Redesigning a nanobody against a RelE/ParE family toxin

The target was a bacterial RelE/ParE family toxin from a type II toxin-antitoxin system: MMDDQKRVTVAFYRTNLGREPVREWLKALDPADRKIVGDDLQTLEYGWPLGMPLCRAIRSHKGLWEVRSNLSSGRIARVLFCMVGGRMVLLHAFIKKTQKTPDHELNVAAKRMKGEKDD

The starting nanobody, numbered sequentially like the target, was: QVQLQESGGGLVQAGGSLRLSCAASGNTEDIFFTGWYRQAPGKERELVAGIIRISLVFYADSVKGRFTISRDNAKNTVYLQMNSLKPEDTAVYYCAVAKRDSDLIGSSKIYWGQGTQVTVSS

A model of the two together, with the target as the first chain:
């Protein structure tokens, strides 16, 4: 029995000029890391909501979430997203070794999230 | 394309243990997620435990410390060891796998087993 029950669908934030920053970021990753991040994102489509170690809410910004992917190099990829109408909208992505997400990365994502939720 | 067969369910007293098994057959290439879900009557199906890729595991908060997911690659079998069972764990438990259909991001398909009943009496 095949049951195509996605709980959420991945979508890419799009700028006013039509660019999709997270899609471009994914394309720039080495193929092995892109597969790791892509598989983690697709896992959430079926298992949302999931918690640590894969995914967590950002307490300082209501509605903002983070997927954490352990890359082949030992670095951690971070993808910030929000939920809009059953869509998991990917807002911003970066790679840092630190466990805490830097404020400027959060600010980029928060601004984009406001645009998604106002529209 | 992938067939899943669960086993190991049954009736158990609160505080007891059960071990569920999920044997996979067919085309098991490119599986990137394996999980155990459960569904109690009148409730939505929820993810209980999962294995992402080779070794990253996670658990629902309600089962952490009591349930352990594991894999035996030689047998294409995934297990859910359930300890310290409570009446609220009563549900039909389903095994599921997700595999990639193509190399494109967002392309995947999930396959389900038929489910096995777990009943925990007080």
């Amino acid at each position: 029995m095949m049951d195509d029950q996605k709980r959420v669908t991945v979508a890419f934030y799009r700028t006013n000029l039509g660019r999709e920053p997270v899609r471009e970021w994914l394309k720039a990753l080495d193929p092995a890391d892109r597969k790791i991040v892509g598989d983690d994102l697709q896992t959430l489509e079926y298992g949302w909501p999931l918690g640590m170690p894969l995914c967590r809410a950002i307490r300082s910004h209501k509605g903002l979430w983070e997927v954490r992917s352990n890359l082949s190099s030992g670095r951690i990829a971070r993808v910030l997203f929000c939920m809009v109408g059953g869509r998991m909208v990917l807002l911003h992505a970066f790679i840092k070794k630190t466990q805490k997400t830097p404020d400027h990365e959060l600010n980029v994502a928060a601004k984009r999230m406001k645009g998604e939720k106002d529209d | 394309q992938v067939q899943l067969q669960e086993s190991g369910g049954g009736l158990v007293q609160a505080g007891g243990s059960l071990r569920l098994s999920c044997a996979a057959s067919g085309n098991t290439e490119d599986i990137f997620f394996t999980g155990w879900y459960r569904q109690a009557p009148g409730k939505e199906r929820e993810l209980v435990a999962g294995i992402i890729r080779i070794s990253l595991v996670f658990y629902a908060d309600s089962v952490k410390g009591r349930f352990t997911i594991s894999r035996d690659n030689a047998k294409n079998t995934v297990y859910l060891q359930m300890n310290s069972l409570k009446p609220e764990d009563t549900a039909v438990y389903y095994c599921a796998v997700a595999k990639r259909d193509s190399d494109l991001i967002g392309s995947s398909k999930i396959y389900w087993g038929q489910g096995t009943q777990v009943t925990v009496s007080s």

Every structure and every verdict on binding here came from a modeled interface, and none was measured.

The first mutant combined F32D and F58M, and their predicted effect was to weaken binding. The nanobody's F32, in CDR1, had rested against the target's D39 and Q42, and its F58, in CDR2, against the target's L50. The mutant could not be placed reliably. An aspartate next to D39 might have been repelled, but neither replacement was tested alone. The starting design remained the template, the best design so far and the base for the next mutant.

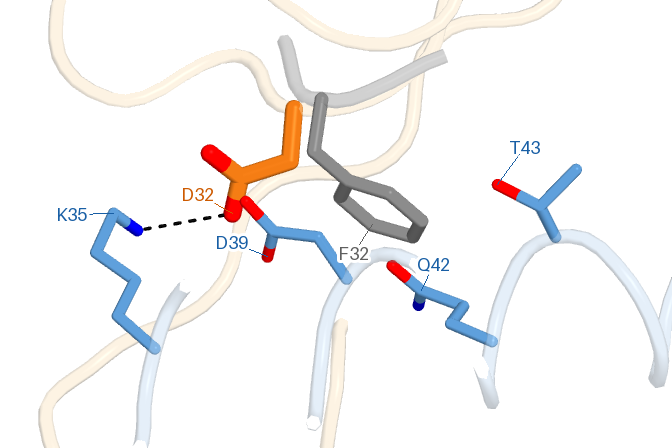
F32D near the target's K35, D39, Q42 and T43, with the old side chain in gray, the new one in orange and target residues in blue. Only one of the repeated predictions is pictured each time, with dashes for its possible hydrogen bonds; some don't hold up in repeat predictions, and the text doesn't count them.

Against the target, I54R made for a better predicted binder and became the template. Neither isoleucine nor arginine held a steady contact from this CDR2 position, although the nanobody's framework R45 newly touched the target's M2. Arginine generally suits an exposed site better than isoleucine, but the contacts offered little explanation.

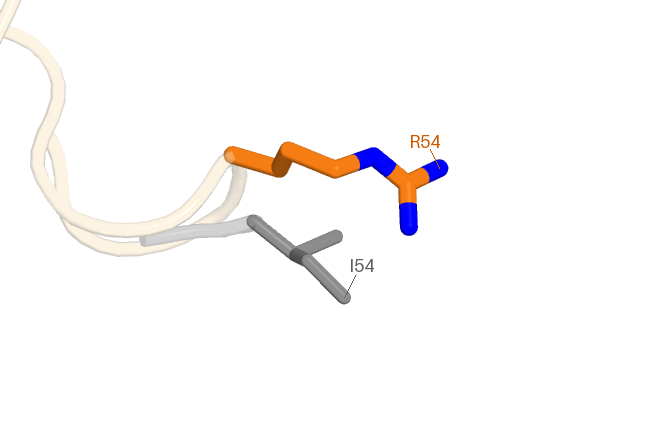
I54R, with no target residue close enough to draw.

A98L with I110W sharply weakened predicted binding, and the pair was dropped. Both CDR3 residues had leaned on the target's Y46, with I110 also reaching its D4. No dependable pose emerged for the mutant. Two larger side chains may have been hard to fit into this particular template, which said little about either one alone.

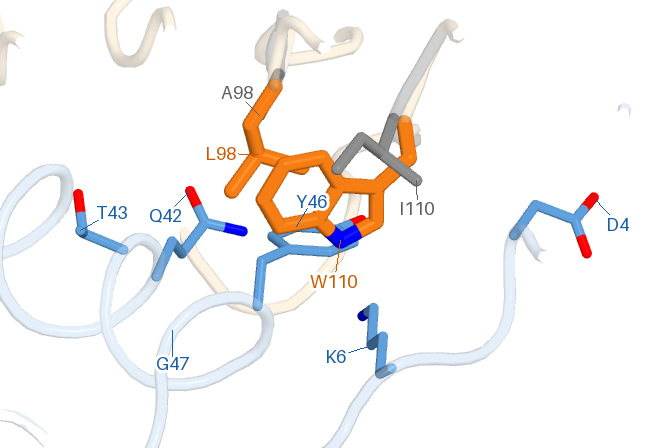
I110W and A98L, laid onto the earlier pose, near the target's D4, Q42, T43, Y46 and G47.

Adding L56Q was expected to make binding tighter, and it was kept. In CDR2, leucine had packed against P53 in a target loop, whereas glutamine only grazed P53 and N70. Elsewhere, the nanobody's F32 gained contact with the target's Y46. A polar side chain may have suited this edge of the site, though its own light contacts hardly explained the gain.

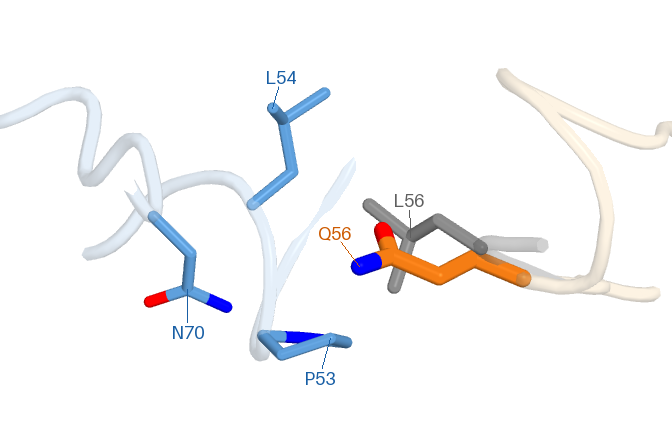
L56Q beside the target's P53, L54 and N70.

With A98L and S108A, the modeled interface was likely better than the template's, and both were carried forward. Leucine at 98 covered the target's T43 as well as Y46, where alanine had reached only Y46. Nearby in CDR3, S108 had hydrogen bonded to the target's Q42 and Y46 and packed against Y46, while alanine made only a backbone hydrogen bond to Q42. The nanobody's L47 gained contact with the target's L50, while its F32 and I105 lost the target's Y46 and F12, respectively. Broader nonpolar cover of the helix plausibly outweighed the losses, though the credit belonged to the pair.

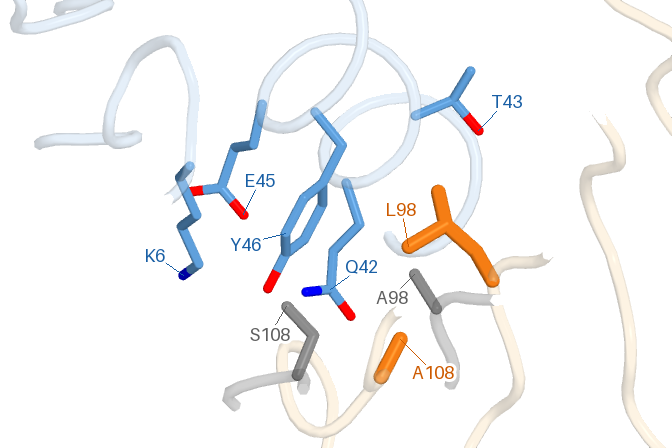
S108A and A98L beside the target's Q42, T43 and Y46.

What V57L and F58L did to predicted binding was strengthen it, so both joined the template. Position 57 in CDR2 just brushed the target's P53 with either side chain. The visible difference was at 58, where phenylalanine had sat against the target's L50 and leucine settled against P53. Leucine may have fitted this nonpolar loop better than a flat ring, but its effect was not isolated.

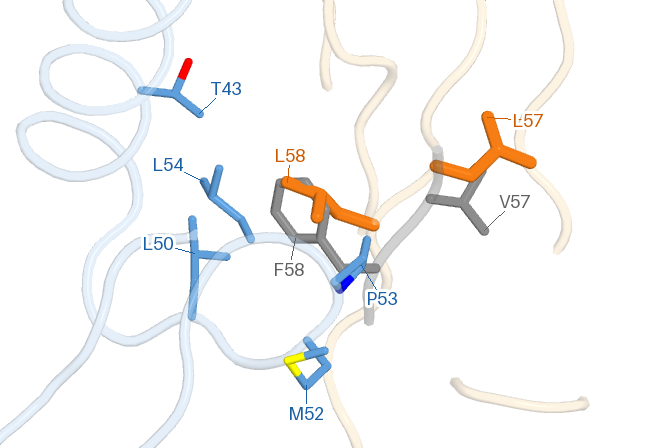
F58L and V57L beside the target's L50, M52, P53 and L54.

I52M with D103E made for an essentially unchanged binder in the prediction, and the template stayed. Methionine at 52 in CDR2 packed against the target's L54, as isoleucine had. In CDR3, D103 had skimmed the target's K35, and glutamate found no steady partner. The nanobody's L58 picked up the target's L54 and its R100 no longer sat near the like-charged K35, without any clear benefit.

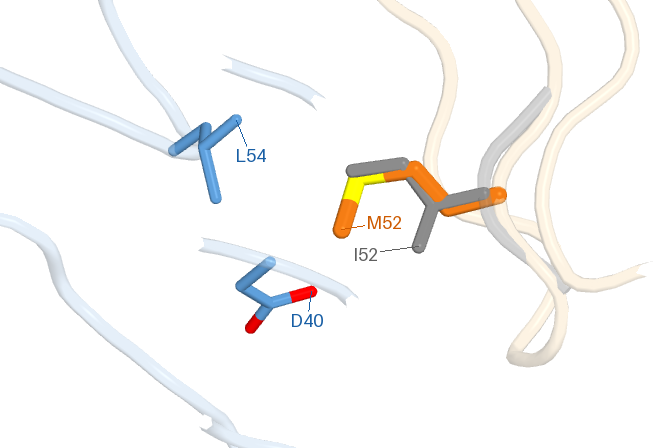
I52M near the target's D40 and L54.

I52T and R53K together improved predicted binding and were adopted. The nanobody's I52 had packed against the target's L54, and its R53 had formed a salt bridge with D40. Neither new CDR2 residue held a steady contact. Instead, the nanobody's L58 took up the target's L54, and its I105 moved from the target's L26 to V10. These shifts did not clearly explain the gain, but the salt bridge appeared dispensable.

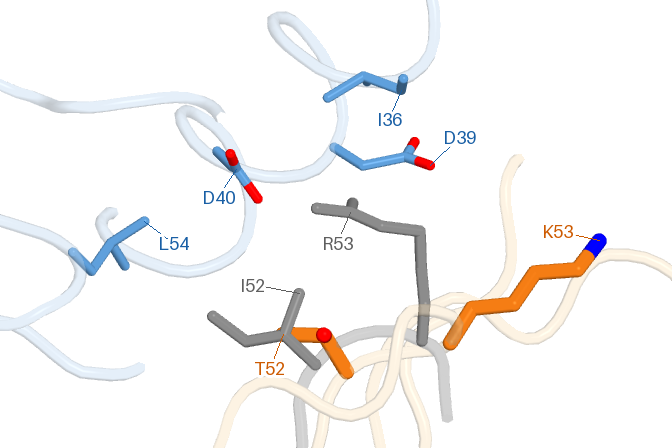
R53K and I52T near the target's I36, D39, D40 and L54.

Adding I105R was expected to loosen binding, and it was not kept. The CDR3 isoleucine had nestled against the target's V10 and G38, and arginine found no lasting contact. The nanobody's S107 and A108 also lost their backbone hydrogen bonds to the target's Q42, although R100 gained a hydrogen bond to it. A long, charged side chain probably suited this nonpolar patch poorly and unsettled the neighboring loop.

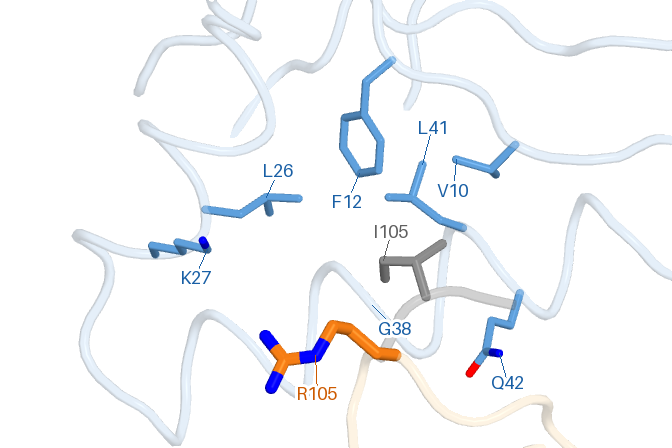
I105R near the target's V10, F12, L26, G38 and Q42.

With I110W alone, the modeled interface was likely about equal to the template's, and the template stood. Isoleucine had packed against the target's Y46. Tryptophan did too, while also reaching D3 and hydrogen bonding to the Y46 backbone, and the pose shifted. The nanobody's F32 gained the target's T43, its R54 bonded to the target's L71 backbone, and its Q56 met the target's L54. Meanwhile, framework residues Y37, R45 and L47 lost their contacts with the target's Y46, R7 and G47, respectively. Gains and losses seemed to cancel.

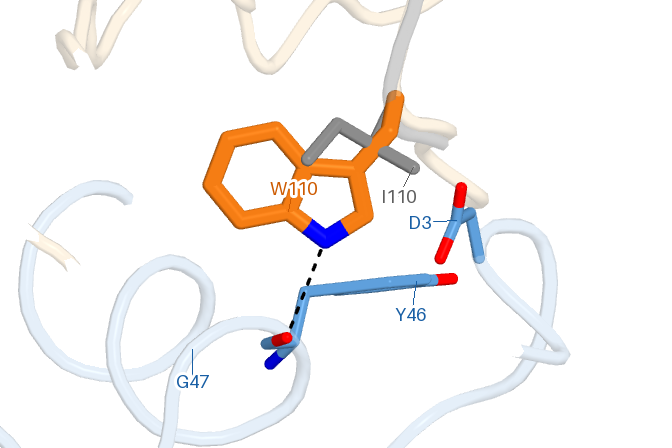
I110W near the target's D3, Y46 and G47, with the old binder laid onto the new pose.

The predicted effect of L104N with I110W was to strengthen binding, and this mutant became the template. Tryptophan again packed against the target's Y46 and bonded to its backbone, and the pose shifted with the same trade of framework contacts for CDR contacts. In CDR3, L104 had only grazed the target's Q42, and asparagine held no steady contact. Since I110W alone had been neutral, L104N apparently tipped the balance, perhaps by removing a poorly buried greasy side chain. The template now held both L98 and W110, so their earlier poor showing seemed to depend on the surrounding sequence.

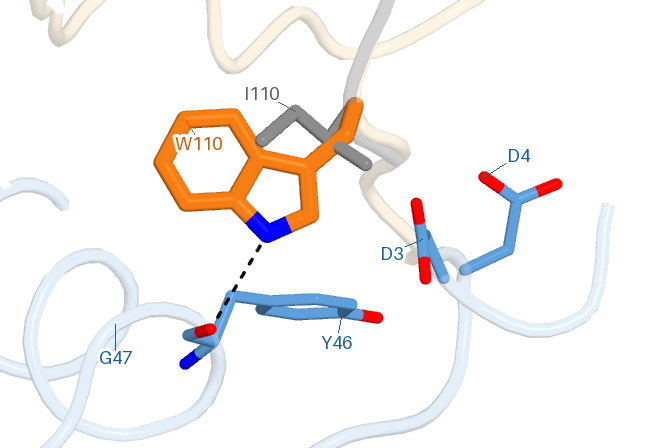
I110W near the target's D3, D4, Y46 and G47, with the old binder laid onto the new pose.

F32Q with R100Y made for a far worse predicted binder and was discarded. The nanobody's F32 had covered the target's D39, Q42 and T43. Glutamine hydrogen bonded to Q42 and the D39 backbone and still packed against D39, but lost T43. In CDR3, R100 had made a salt bridge with the target's D39 and a hydrogen bond to Q42, despite the nearby positive K35. Tyrosine hydrogen bonded to K35 and D39 and lay against D39 and Q42. The new hydrogen bonds apparently could not make up for losing the ring at 32, the salt bridge, or both.

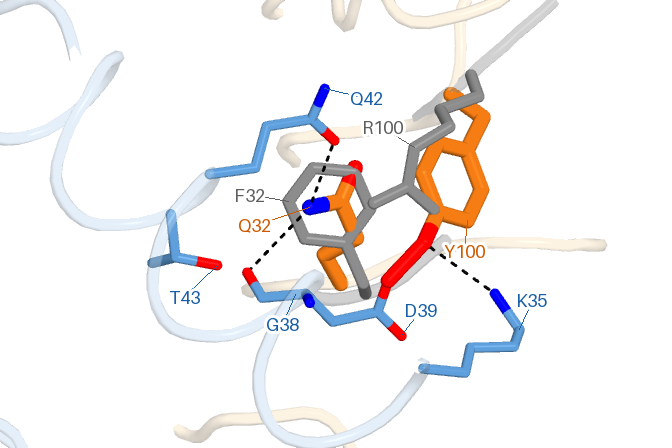
F32Q and R100Y beside the target's K35, D39, Q42 and T43.

D30S with L58V greatly weakened predicted binding, leaving the template in place. In CDR1, D30 had formed a salt bridge with the target's K35, though it also lay near the like-charged D39, and serine made no steady contact. The nanobody's L58 had spanned the target's L50, P53 and L54, while the shorter valine reached only L50. Either loss could have contributed.

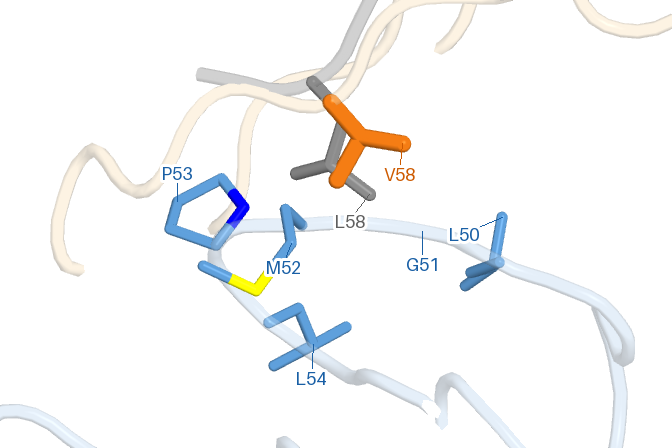
L58V beside the target's loop from L50 to L54.

Adding K53Q and L58V was expected to make binding weaker, and they too were left out. At 53 in CDR2, lysine had only brushed the target's D39, and glutamine brushed K35 and D39. Valine at 58 traded leucine's packing for faint contacts with the target's G51, M52, P53 and L54. Both mutants with valine had fared worse, suggesting that it was too short for this loop, though it was never tried alone.

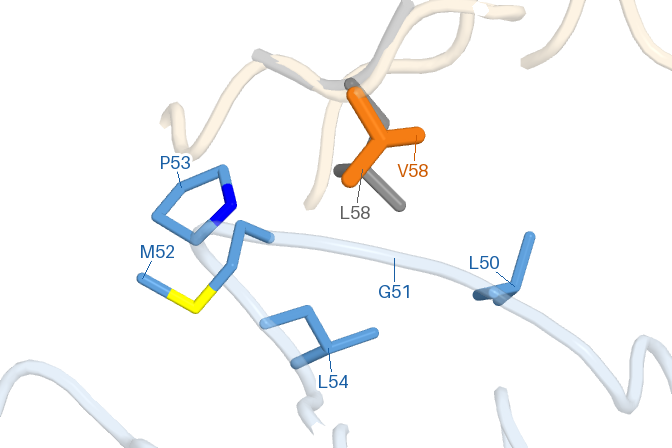
L58V, here in the mutant with K53Q, beside the target's loop from L50 to L54.

With L98P, the modeled interface was likely far worse than the template's, so leucine stayed. It had packed against the target's T43 and Y46, and proline kept neither contact. The pose shifted. The nanobody's W110 gained a hydrogen bond to the target's Y46, but its R54 lost the target's L71, and its Q56 lost the target's L54 and R68. Proline restricts the backbone and cannot donate a backbone hydrogen bond, so it may also have distorted the base of CDR3.

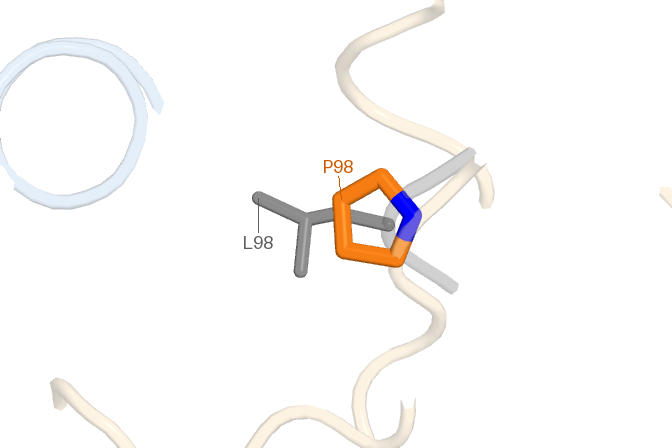
L98P, with the old binder laid onto the new pose and no target residue close enough to draw.

What L57R did to predicted binding was leave it about as it was, and the template was unchanged. Both side chains made only glancing contact with the target's M52 and P53. The nanobody's W110 and W112 gained hydrogen bonds to the target's D3, while its G106 lost one to Q42. Position 57 seemed too peripheral for its chemistry to matter much.

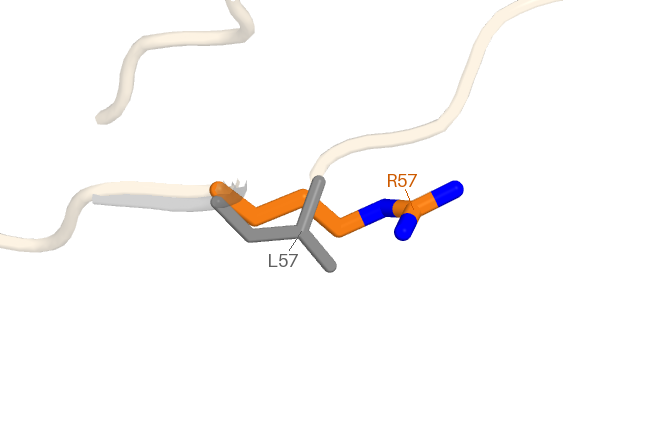
L57R, with no target residue close enough to draw.

F33S with W110R made for a much poorer predicted binder and was set aside. In CDR1, F33 had packed against the target's T43, which serine scarcely reached. Arginine at 110 kept tryptophan's packing and backbone bond with the target's Y46 and added a salt bridge to D4. The nanobody also gained hydrogen bonds to the target's Q42 and D4, but its F32, R54 and Q56 lost the target's T43, L71 and L54, respectively. Extra polar contacts seemed a poor trade for two aromatic side chains, though the blame could not be divided.

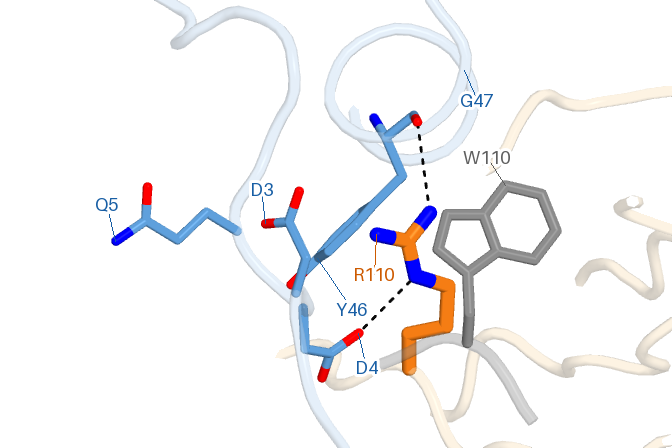
W110R beside the target's D3, D4, Y46 and G47.

The best design overall was the template that emerged from L104N and I110W. It carried I52T, R53K, I54R, L56Q, V57L, F58L, A98L, L104N, S108A and I110W. It had a confidently modeled interface and was predicted to bind far better than the starting nanobody.

Its sequence was: QVQLQESGGGLVQAGGSLRLSCAASGNTEDIFFTGWYRQAPGKERELVAGITKRSQLLYADSVKGRFTISRDNAKNTVYLQMNSLKPEDTAVYYCAVLKRDSDNIGSAKWYWGQGTQVTVSS

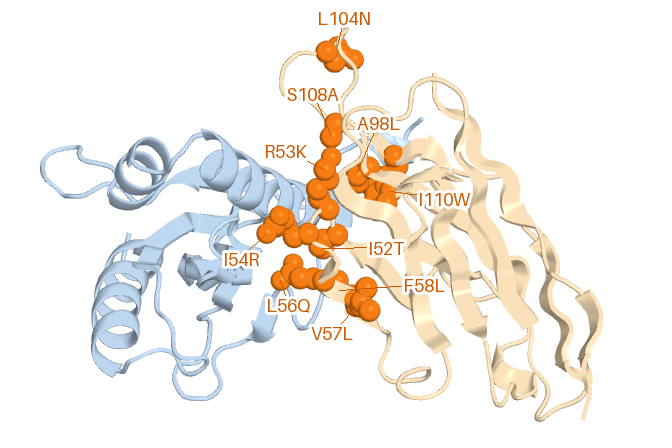
The final complex, with the target in pale blue, the nanobody in pale orange and side chains that differ from the start as orange spheres.

For this target, the predictions favored nonpolar cover over the helix bearing D39, Q42, T43 and Y46. The nanobody supplied it with phenylalanines at 32 and 33, leucine at 98, a small alanine at 108 and tryptophan at 110, the last helping only alongside N104. Around that core, the nanobody's D30 and R100 paired with the target's K35 and D39. Leucine at 58 covered the target's L50, P53 and L54, while the long polar R54 and Q56 came to hydrogen bond with the target's backbone at R68, N70 and L71. Position 57 tolerated either leucine or arginine.

The predictions argued most directly against proline at 98 and arginine in place of isoleucine at 105. With less certainty, since the replacements came in pairs, they also disfavored valine at 58, polar residues at 32 and 33, arginine at 110, and giving up the charges at 30 and 100. Mutants that traded aromatic side chains for extra hydrogen bonds or a salt bridge were predicted to bind far worse.